An antibody against this Clostridium XRE-family transcriptional regulator faces a problem of mixed chemistry. The site's helices and loops set acidic and basic side chains beside greasy ones, so a binder must match charges and cover hydrophobic surface without stranding polar groups away from water.

Target: MNESIIKKQVGARIKKYRQINKFTQFKLGELIDINQRQIALIESGKSYPSLSTLLKMTEVFKCNLSDLFADDLQLDEMQLKQKLKDMIENVDYENCKRLYGVIKNFINI

Starting antibody Fv: VH: EVQLVESGAEVKKPGASVKVSCKASGYTFTKSEMHWVRQAPGQRLEWMGWINPDSGYAKYSQKFQDRVTITRDTSASTAYMELSSLRSEDTAIYYCARGGYYDDDDDDDDRITAVAYWGQGTLVTVSS VL: QSALTQPASVSGSPGQSITISCTGTSSNIGGYDFVSWFQQHPGKAPKLMLYDVSKRASGVSSRFSGSKSGNTASLTISGLQAEDEADYYCSSEDDKGIVVFGGGTKLTVL

Folding the sequences together gives this model.
Amino acid sequence: MNESIIKKQVGARIKKYRQINKFTQFKLGELIDINQRQIALIESGKSYPSLSTLLKMTEVFKCNLSDLFADDLQLDEMQLKQKLKDMIENVDYENCKRLYGVIKNFINI
Amino acid sequence: EVQLVESGAEVKKPGASVKVSCKASGYTFTKSEMHWVRQAPGQRLEWMGWINPDSGYAKYSQKFQDRVTITRDTSASTAYMELSSLRSEDTAIYYCARGGYYDDDDDDDDRITAVAYWGQGTLVTVSS
Amino acid sequence: QSALTQPASVSGSPGQSITISCTGTSSNIGGYDFVSWFQQHPGKAPKLMLYDVSKRASGVSSRFSGSKSGNTASLTISGLQAEDEADYYCSSEDDKGIVVFGGGTKLTVL
């Protein structure tokens, strides 16, 4: 197991969740009481986030700790498509209608 | 060119307050934290706090947190430090200094993350 | 928040090398690489020399180098010159944005 690779993977996940939430690094730092410089180092994979920092991030991102360690940013197109298909398999009819509408608008074809 | 220009020297009596200004130019004011650091004559540098000029969020030294307030006016690109309940030991030069520049989507491998640009200093004298 | 510990003074002759130490705790210097060094000549504002332990600020001579071991950071100045005579301060920042300065070291070039 290569620590450098794992640090970069976790950092990339944190950056992705921050961007999805439309937070600046400085705003995220204010929310979890971590200076912006440390957040930049964590996101670039140059520093390890503490468990306490990770837990605060999960609260702010409204995600699970496991979501920050997931490697689905490394998934190729086929793997991503398969995961999307698997997600849909357990969605009931009413939520399928809603999801269809969302996807249709997103693709905008 | 980055410049930080502080307000002029002040003479105050014990118990009063002082508010020092720091006008920034040569960079985007809201993209870098602003620090306040003081130095009594012949003494060490003491960090007082910093402010995020975009949000107004400030972090303070435990020593000063009960007496210092750091604010800013983004339209004037100016930071302020107010120290209340002045004592003679508050006689010092008060510096503003620009902290690390932050850009959310920038590759930050080579950026300077430290306090690199300092104002000229404001002498505050507290005497009875 | 205690000041970082520096020697009060150091001295050296032109051409020599000197090292200034800066000792903190595991919660600042030991835990994070946010260590900076500042040079201050009389009557002037401090000047950033090194940051992130060992990175030189723009325009700073390669005679200035920095390192860290455990809770102690070090500034080394090689090839001393008369203009290096000044006060030198270290600083550290923790992950919460709390900054602490050292007490300063007067460098005399004899």
């Amino acid at each position: 197991m290569n620590e450098s690779i794992i640090k970069k993977q976790v950092g990339a996940r944190i950056k992705k969740y921050r961007q999805i939430n439309k937070f600046t690094q400085f705003k995220l730092g204010e929310l979890i009481d971590i200076n912006q410089r440390q957040i930049a180092l964590i996101e670039s994979g140059k520093s390890y986030p503490s468990l306490s920092t990770l837990l605060k991030m999960t609260e702010v991102f409204k995600c699970n700790l496991s979501d920050l360690f997931a490697d689905d940013l490394q998934l190729d197109e086929m793997q991503l498509k398969q995961k999307l298909k698997d997600m849909i398999e357990n969605v009931d009819y009413e939520n399928c209608k809603r999801l269809y509408g969302v996807i249709k608008n997103f693709i905008n074809i | 060119e980055v410049q930080l220009v502080e307000s002029g020297a002040e003479v105050k009596k014990p118990g009063a307050s002082v508010k020092v200004s720091c006008k920034a130019s040569g960079y985007t004011f809201t993209k870098s934290e602003m620090h306040w650091v003081r130095q009594a004559p012949g003494q060490r540098l003491e960090w007082m706090g910093w402010i995020n000029p975009d949000s107004g969020y400030a972090k303070y030294s435990q020593k000063f947190q009960d007496r210092v307030t750091i604010t800013r006016d983004t339209s004037a690109s100016t930071a302020y430090m107010e120290l209340s309940s002045l004592r003679s030991e508050d006689t010092a030069i008060y510096y503003c200094a620009r902290g690390g520049y932050y850009d959310d989507d920038d590759d930050d491998d080579d950026r300077i993350t430290a306090v690199a640009y300092w104002g000229q200093g404001t002498l505050v004298t507290v005497s009875s | 928040q205690s000041a970082l510990t520096q020697p009060a003074s150091v001295s050296g002759s032109p051409g020599q090398s000197i090292t200034i130490s800066c000792t903190g705790t595991s919660s600042n210097i030991g835990g994070y690489d946010f260590v900076s060094w500042f040079q201050q000549h009389p009557g002037k504002a401090p000047k950033l020399m090194l940051y992130d332990v060992s990175k030189r600020a723009s325009g700073v001579s390669s005679r200035f180098s920095g390192s860290k071991s455990g809770n102690t950071a070090s500034l080394t100045i090689s090839g001393l010159q008369a203009e290096d005579e000044a006060d030198y301060y270290c600083s550290s920042e923790d992950d919460k944005g709390i900054v602490v300065f050292g007490g300063g070291t007067k460098l005399t070039v004899l």

All structures and outcomes here are model predictions, and none comes from an experiment. Numbering runs sequentially along each chain. Binder residues are marked heavy or light, and all others belong to the target. Each candidate is made from the current lead, initially the starting antibody, and compared with it.

## Candidate 1

Q: Heavy D108 has no stable contact, light F34 lies against target R37, Q38 and L41, and light D95 against I34 and Q38. Is predicted binding worse or better with heavy D108→G, light F34→L and light D95→F?

A: Far worse. The model cannot place the antibody reliably, so the cause is uncertain. Leucine may cover the target helix less well than an aromatic ring.

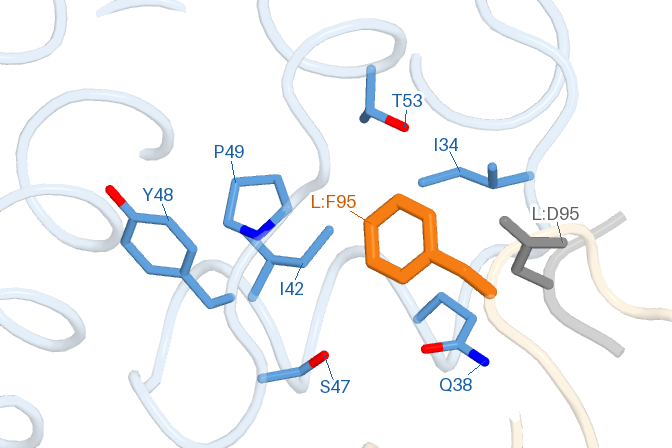
Light D95→F near target I34 and Q38, with the old side chain gray, the new one orange and the target's residues blue. Throughout, dashed lines are the polar contacts of just the one model drawn; a bond that most other predictions lack is treated as absent in the text.

## Candidate 2

Q: Light D94 hydrogen-bonds through its backbone to target N35, light G97 grazes N35, and heavy G100 makes no lasting contact. Do heavy G100→K, light D94→N and light G97→R make a better predicted binder?

A: No, a far poorer one, with no trustworthy pose. Glycine permits backbone angles that other residues resist, so replacing it may distort both CDR3 loops.

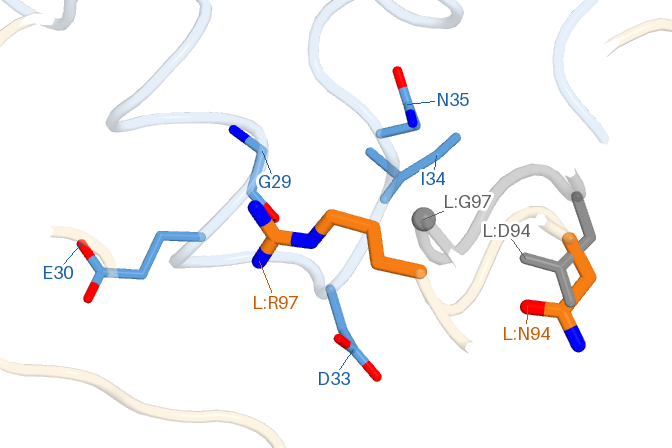
Light G97→R and D94→N near target D33, I34 and N35.

## Candidate 3

Q: Light F34 covers target R37, Q38 and L41, light D95 meets I34 and Q38, and light K96 forms a salt bridge with D33. Which way does predicted binding move with light F34→W, D95→I and K96→R?

A: Upward, and this becomes the current lead. Light W34 spans target N35, R37 and Q38. Light I95 keeps the old contacts, including a backbone hydrogen bond to N35, and light R96 stays against D33. A broader ring and a hydrocarbon in place of an acid beside target I34 plausibly help, though neither is tested alone.

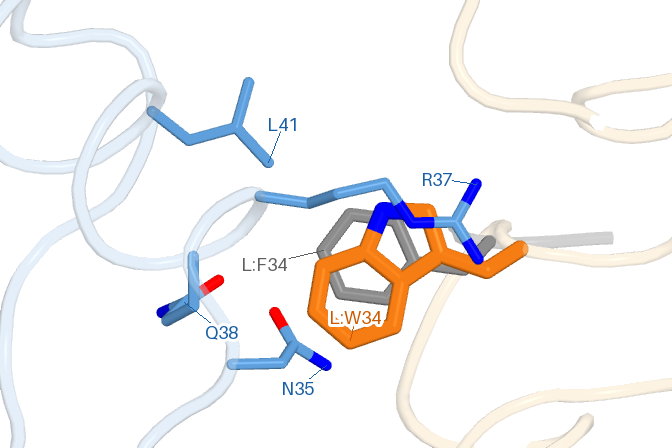
Light F34→W with target N35, R37, Q38 and L41.

## Candidate 4

Q: Heavy D106 has no stable contact, light D94 bonds to target N35 through its backbone, and light G97 skims N35. Do heavy D106→N, light D94→T and light G97→I give better predicted affinity?

A: No, poorer affinity. Light T94 keeps the bond and light I97 reaches target I34 and N35, but heavy T113 loses its hold on R37. Added bulk may fill one spot while disturbing another.

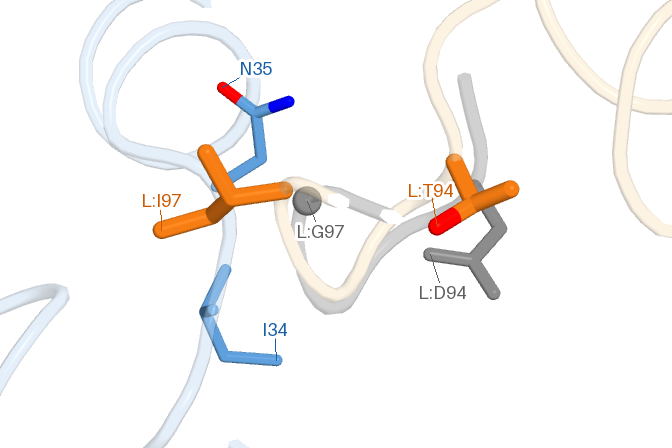
Light G97→I and D94→T beside target I34 and N35.

## Candidate 5

Q: Heavy N52 rests on target F26, heavy K59 pairs with D33, and light R96 also touches D33. Are heavy N52→E, heavy K59→H and light R96→K predicted to strengthen or weaken binding?

A: To weaken it greatly, leaving no dependable pose. Histidine is short and mostly neutral, so it probably forfeits the salt bridge, while the new glutamate may repel target E30.

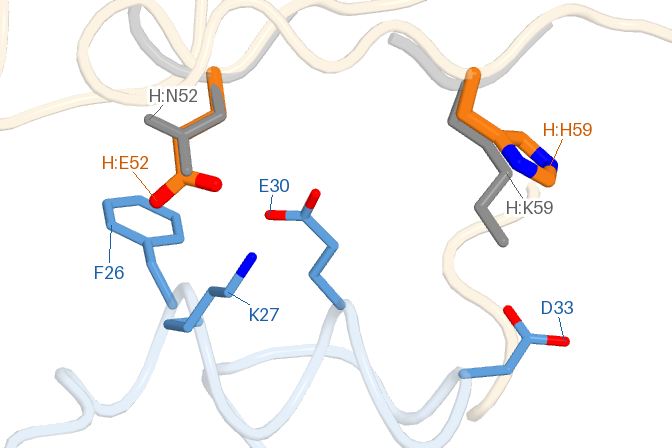
Heavy N52→E and K59→H, laid onto the earlier design's pose, near target F26, E30 and D33.

## Candidate 6

Q: Heavy E33 sits against target F26, while heavy I112 and light I98 have no steady partner. Do heavy E33→L, heavy I112→W and light I98→K leave predicted binding unchanged?

A: No, it goes up, making this the current lead. Heavy L33 meets target F26, as heavy Y57 now does, and heavy W112 lies against R37. Light K98 makes no lasting contact. Leucine suits a phenyl ring and tryptophan suits arginine, which may together outweigh lost polar bonds to target E30 and R37.

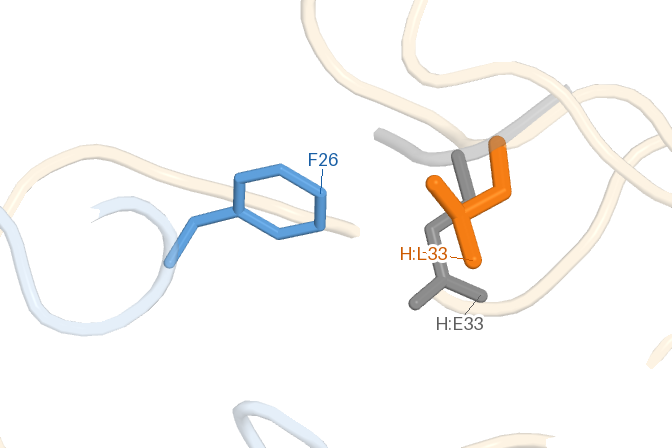
Heavy E33→L beside target F26.

## Candidate 7

Q: Heavy D103 brushes target Q36, heavy D105 brushes R18 and Q19, and light R96 is salt-bridged to D33 in this lead. Is predicted binding worse or better with heavy D103→E, heavy D105→E and light R96→Q?

A: Neither, so the lead stands. Heavy E103 finds no partner, heavy E105 reaches target T24, and light Q96 hydrogen-bonds to D33. A neutral donor seems an adequate substitute there.

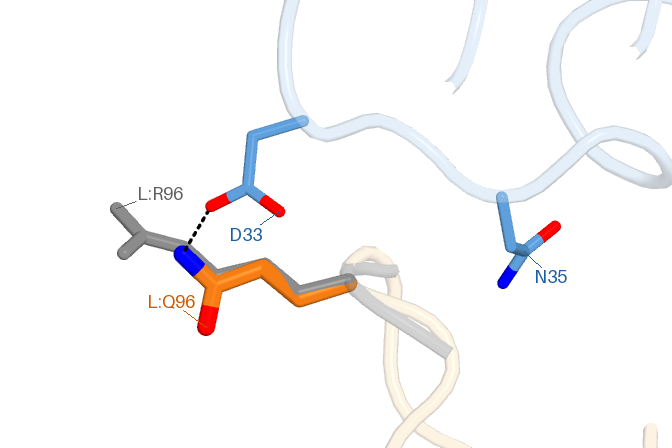
Light R96→Q with target D33 and N35.

## Candidate 8

Q: Heavy K59 and light R96 form salt bridges with target D33, and light D52 forms one with R37. Do heavy K59→L, light D52→N and light R96→N make a better predicted binder?

A: No, a much poorer one that cannot be placed with confidence. Stripping charged partners from target D33 and R37 together is the likely cost.

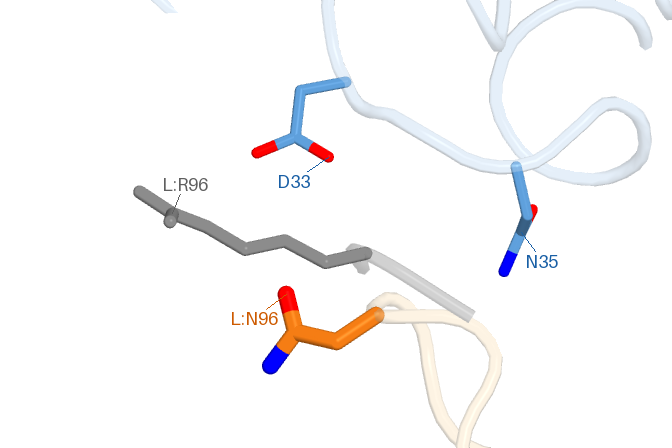
Light R96→N near target D33 and N35.

## Candidate 9

Q: Heavy W50 touches target F26, heavy Y102 touches F26 and Q36, and light D52 pairs with R37. Which way does predicted binding move with heavy W50→M, heavy Y102→N and light D52→E?

A: Downward. Heavy M50 still meets target F26, but heavy N102 only grazes the site and light E52 loses R37. Salt bridges from CDR-H3 to K15 and K46 also go. The acid's length may matter as well as its charge.

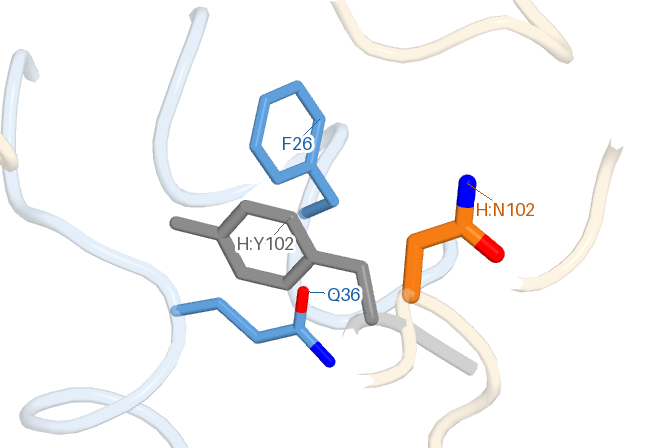
Heavy Y102→N with target F26 and Q36.

## Candidate 10

Q: Heavy Y57 lies against target F26 and E30, heavy Y102 against F26 and Q36, and heavy W112 against R37. Do heavy Y57→R, Y102→E and W112→I give better predicted affinity?

A: No, poorer affinity, and the pose shifts. Heavy R57 pairs with target E30 but approaches the positive K27, and heavy E102 touches T24 and F26. Heavy I112 loses R37, and heavy W50 leaves F26. New polar bonds apparently fail to repay the lost aromatic cover.

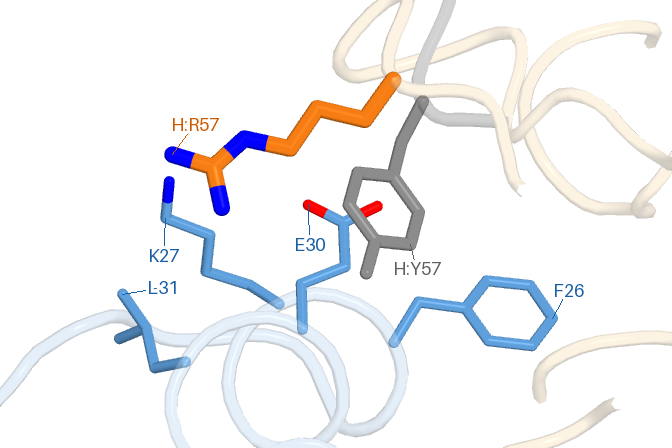
Heavy Y57→R among target F26, K27 and E30.

## Candidate 11

Q: Heavy D107 pairs with target K15, heavy D109 pairs with K46, and light W34 covers N35, R37, Q38 and L41. Are heavy D107→H, heavy D109→W and light W34→H predicted to strengthen or weaken binding?

A: To weaken it sharply, with no credible pose. The loop gives up acids facing lysines just as the light-chain ring shrinks, and either could contribute.

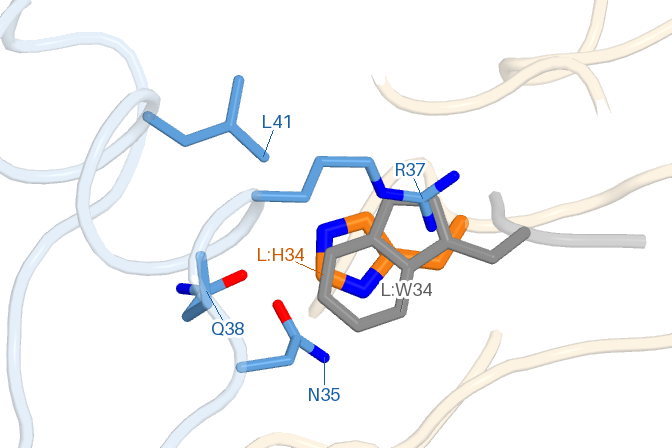
Light W34→H near target N35, R37, Q38 and L41.

## Candidate 12

Q: Heavy N52 touches target F26, light Y32 skims Q38, and light E93 hydrogen-bonds to N35. Do heavy N52→T, light Y32→F and light E93→Y leave predicted binding unchanged?

A: No, it goes down. Heavy T52 and light F32 behave much like their predecessors, while light Y93 bonds to target R37 instead of N35. Heavy Y57 slips off F26. Thinner contact at N35 and F26 may explain the decline.

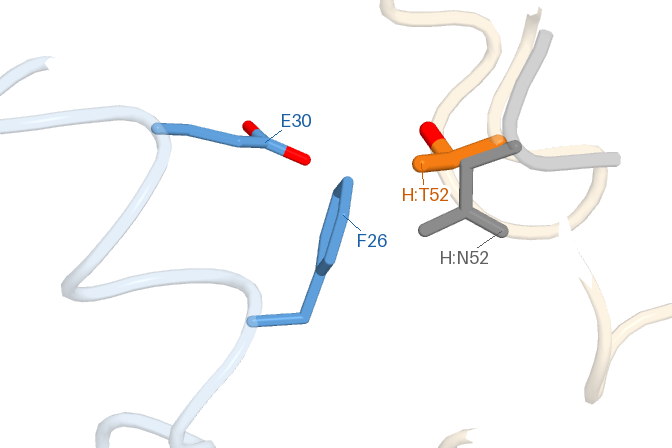
Heavy N52→T beside target F26 and E30.

## Candidate 13

Q: Heavy K59 pairs with target D33, heavy D109 pairs with K46, and light I95 nestles against I34 and Q38 while bonding to N35. Is predicted binding worse or better with heavy K59→Y, heavy D109→M and light I95→V?

A: Far worse, with no reliable placement. Histidine, leucine and tyrosine at heavy 59 all accompany this result, which points to the lysine, although other swaps are always present.

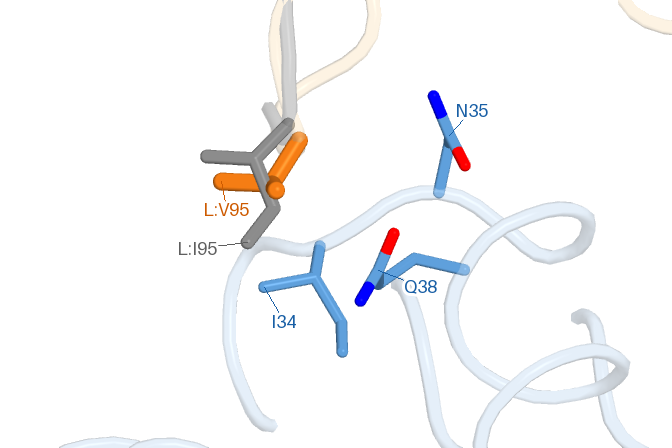
Light I95→V near target I34, N35 and Q38.

## Candidate 14

Q: Heavy Y102 touches target F26 and Q36, heavy D109 pairs with K46, and light R96 pairs with D33. Do heavy Y102→Q, heavy D109→V and light R96→H make a better predicted binder?

A: No, they are on par, and the lead stays. Heavy Q102 and V109 make only glancing contacts, while light H96 hydrogen-bonds to target D33 and heavy S55 regains E30. Neither the tyrosine nor heavy D109's salt bridge appears essential.

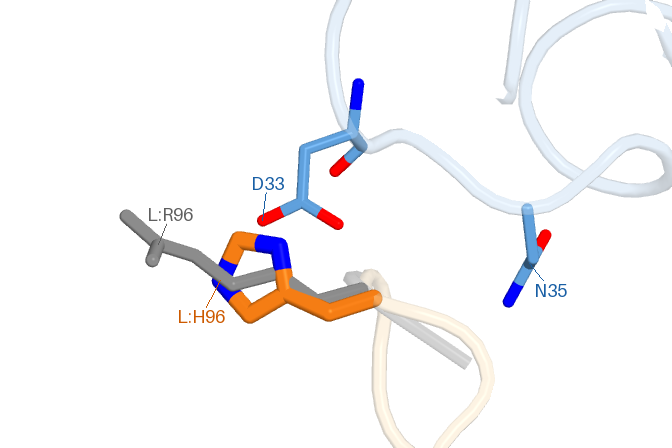
Light R96→H with target D33 and N35.

## Candidate 15

Q: Heavy D103 grazes target Q36, light D52 pairs with R37, and light I95 meets I34, N35 and Q38. Which way does predicted binding move with heavy D103→N, light D52→N and light I95→F?

A: Downward. Heavy N103 stays peripheral and light F95 preserves the contacts, but light N52 offers target R37 only a hydrogen bond. Heavy Y57 leaves F26, and the bridges to K15 and K46 disappear. These losses may outweigh new bonds to E30 and light E93's renewed bridge to R37.

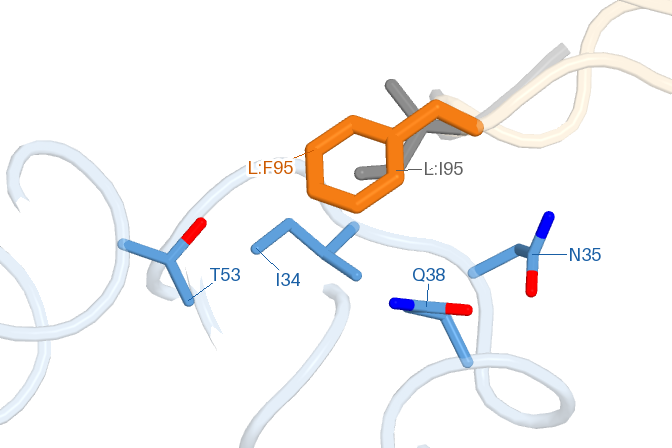
Light I95→F with target I34, N35 and Q38.

## Candidate 16

Q: Heavy Y57 covers target F26 and E30, heavy D105 skims R18 and Q19, and light E93 bonds to N35. Do heavy Y57→E, heavy D105→N and light E93→D give better predicted affinity?

A: No, far poorer affinity. Heavy E57 abandons target F26 and sits against the equally negative E30, while heavy N105 and light D93 hold nothing steadily. Repulsion and an acid too short to reach N35 are plausible causes.

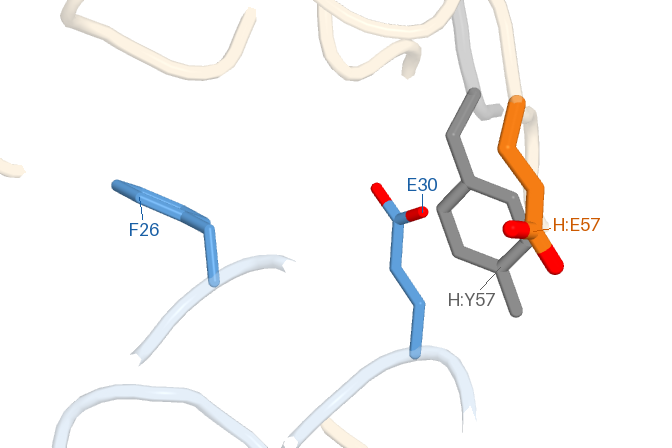
Heavy Y57→E beside target F26 and E30.

## Candidate 17

Q: Heavy Y102 touches target F26 and Q36, heavy D105 brushes R18 and Q19, and heavy R111 has no stable partner. Are heavy Y102→I, D105→K and R111→N predicted to strengthen or weaken binding?

A: To strengthen it, making this the current lead. Heavy I102 and K105 use their backbones to hydrogen-bond with target Q36 and Q25 respectively, while heavy N111 stays unengaged. Heavy D107 leaves K15 for A40, L41 and S44, and heavy D109 releases K46. The gain may come from reseating CDR-H3 rather than from any new side-chain contact at the swapped positions.

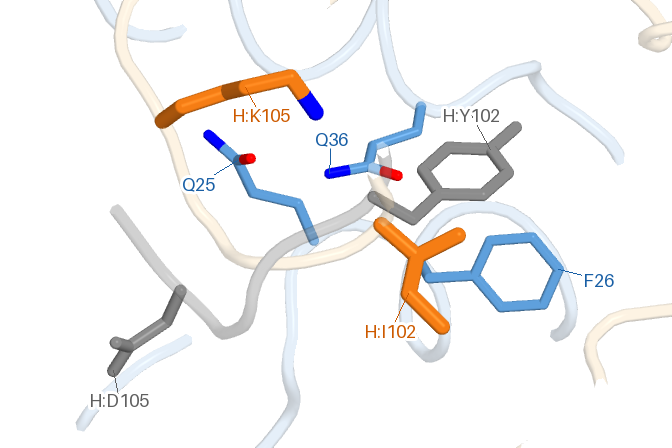
Heavy D105→K and Y102→I, with the old binder laid onto the new pose, near target Q25, F26 and Q36.

## What the target wants

The best design combines the swaps of candidates 3, 6 and 17. It has a confidently modelled interface and is predicted to bind far better than the start.

Final antibody: VH: EVQLVESGAEVKKPGASVKVSCKASGYTFTKSLMHWVRQAPGQRLEWMGWINPDSGYAKYSQKFQDRVTITRDTSASTAYMELSSLRSEDTAIYYCARGGYIDDKDDDDDNWTAVAYWGQGTLVTVSS VL: QSALTQPASVSGSPGQSITISCTGTSSNIGGYDWVSWFQQHPGKAPKLMLYDVSKRASGVSSRFSGSKSGNTASLTISGLQAEDEADYYCSSEDIRGKVVFGGGTKLTVL

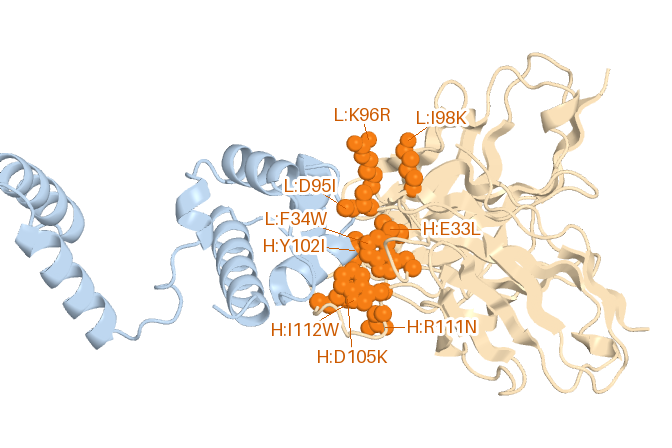
The whole final complex, with the target pale blue, the binder pale orange and side chains that differ from the start as orange spheres.

Because swaps come in groups, the preferences at single positions are inferences. The predictions favor hydrophobic and aromatic cover for target F26, from heavy L33, W50 and Y57, with N52 alongside. Around target R37 they favor broad rings at heavy W112 and light W34, plus a short acid at light D52. Light I95 suits target I34 and Q38, while its backbone joins light E93 and D94 in holding N35.

Target D33 appears to want lysine at heavy 59, whereas light 96 tolerates glutamine or histidine as well as arginine. In CDR-H3, heavy D104 pairs with target R18, heavy D107 takes over K46, and backbone bonds secure Q25 and Q36.

The predictions discourage replacing heavy K59 or light D52, shrinking the rings around target F26 and R37 that the final design retains, putting an acid beside target E30, and loading bulk onto light G97.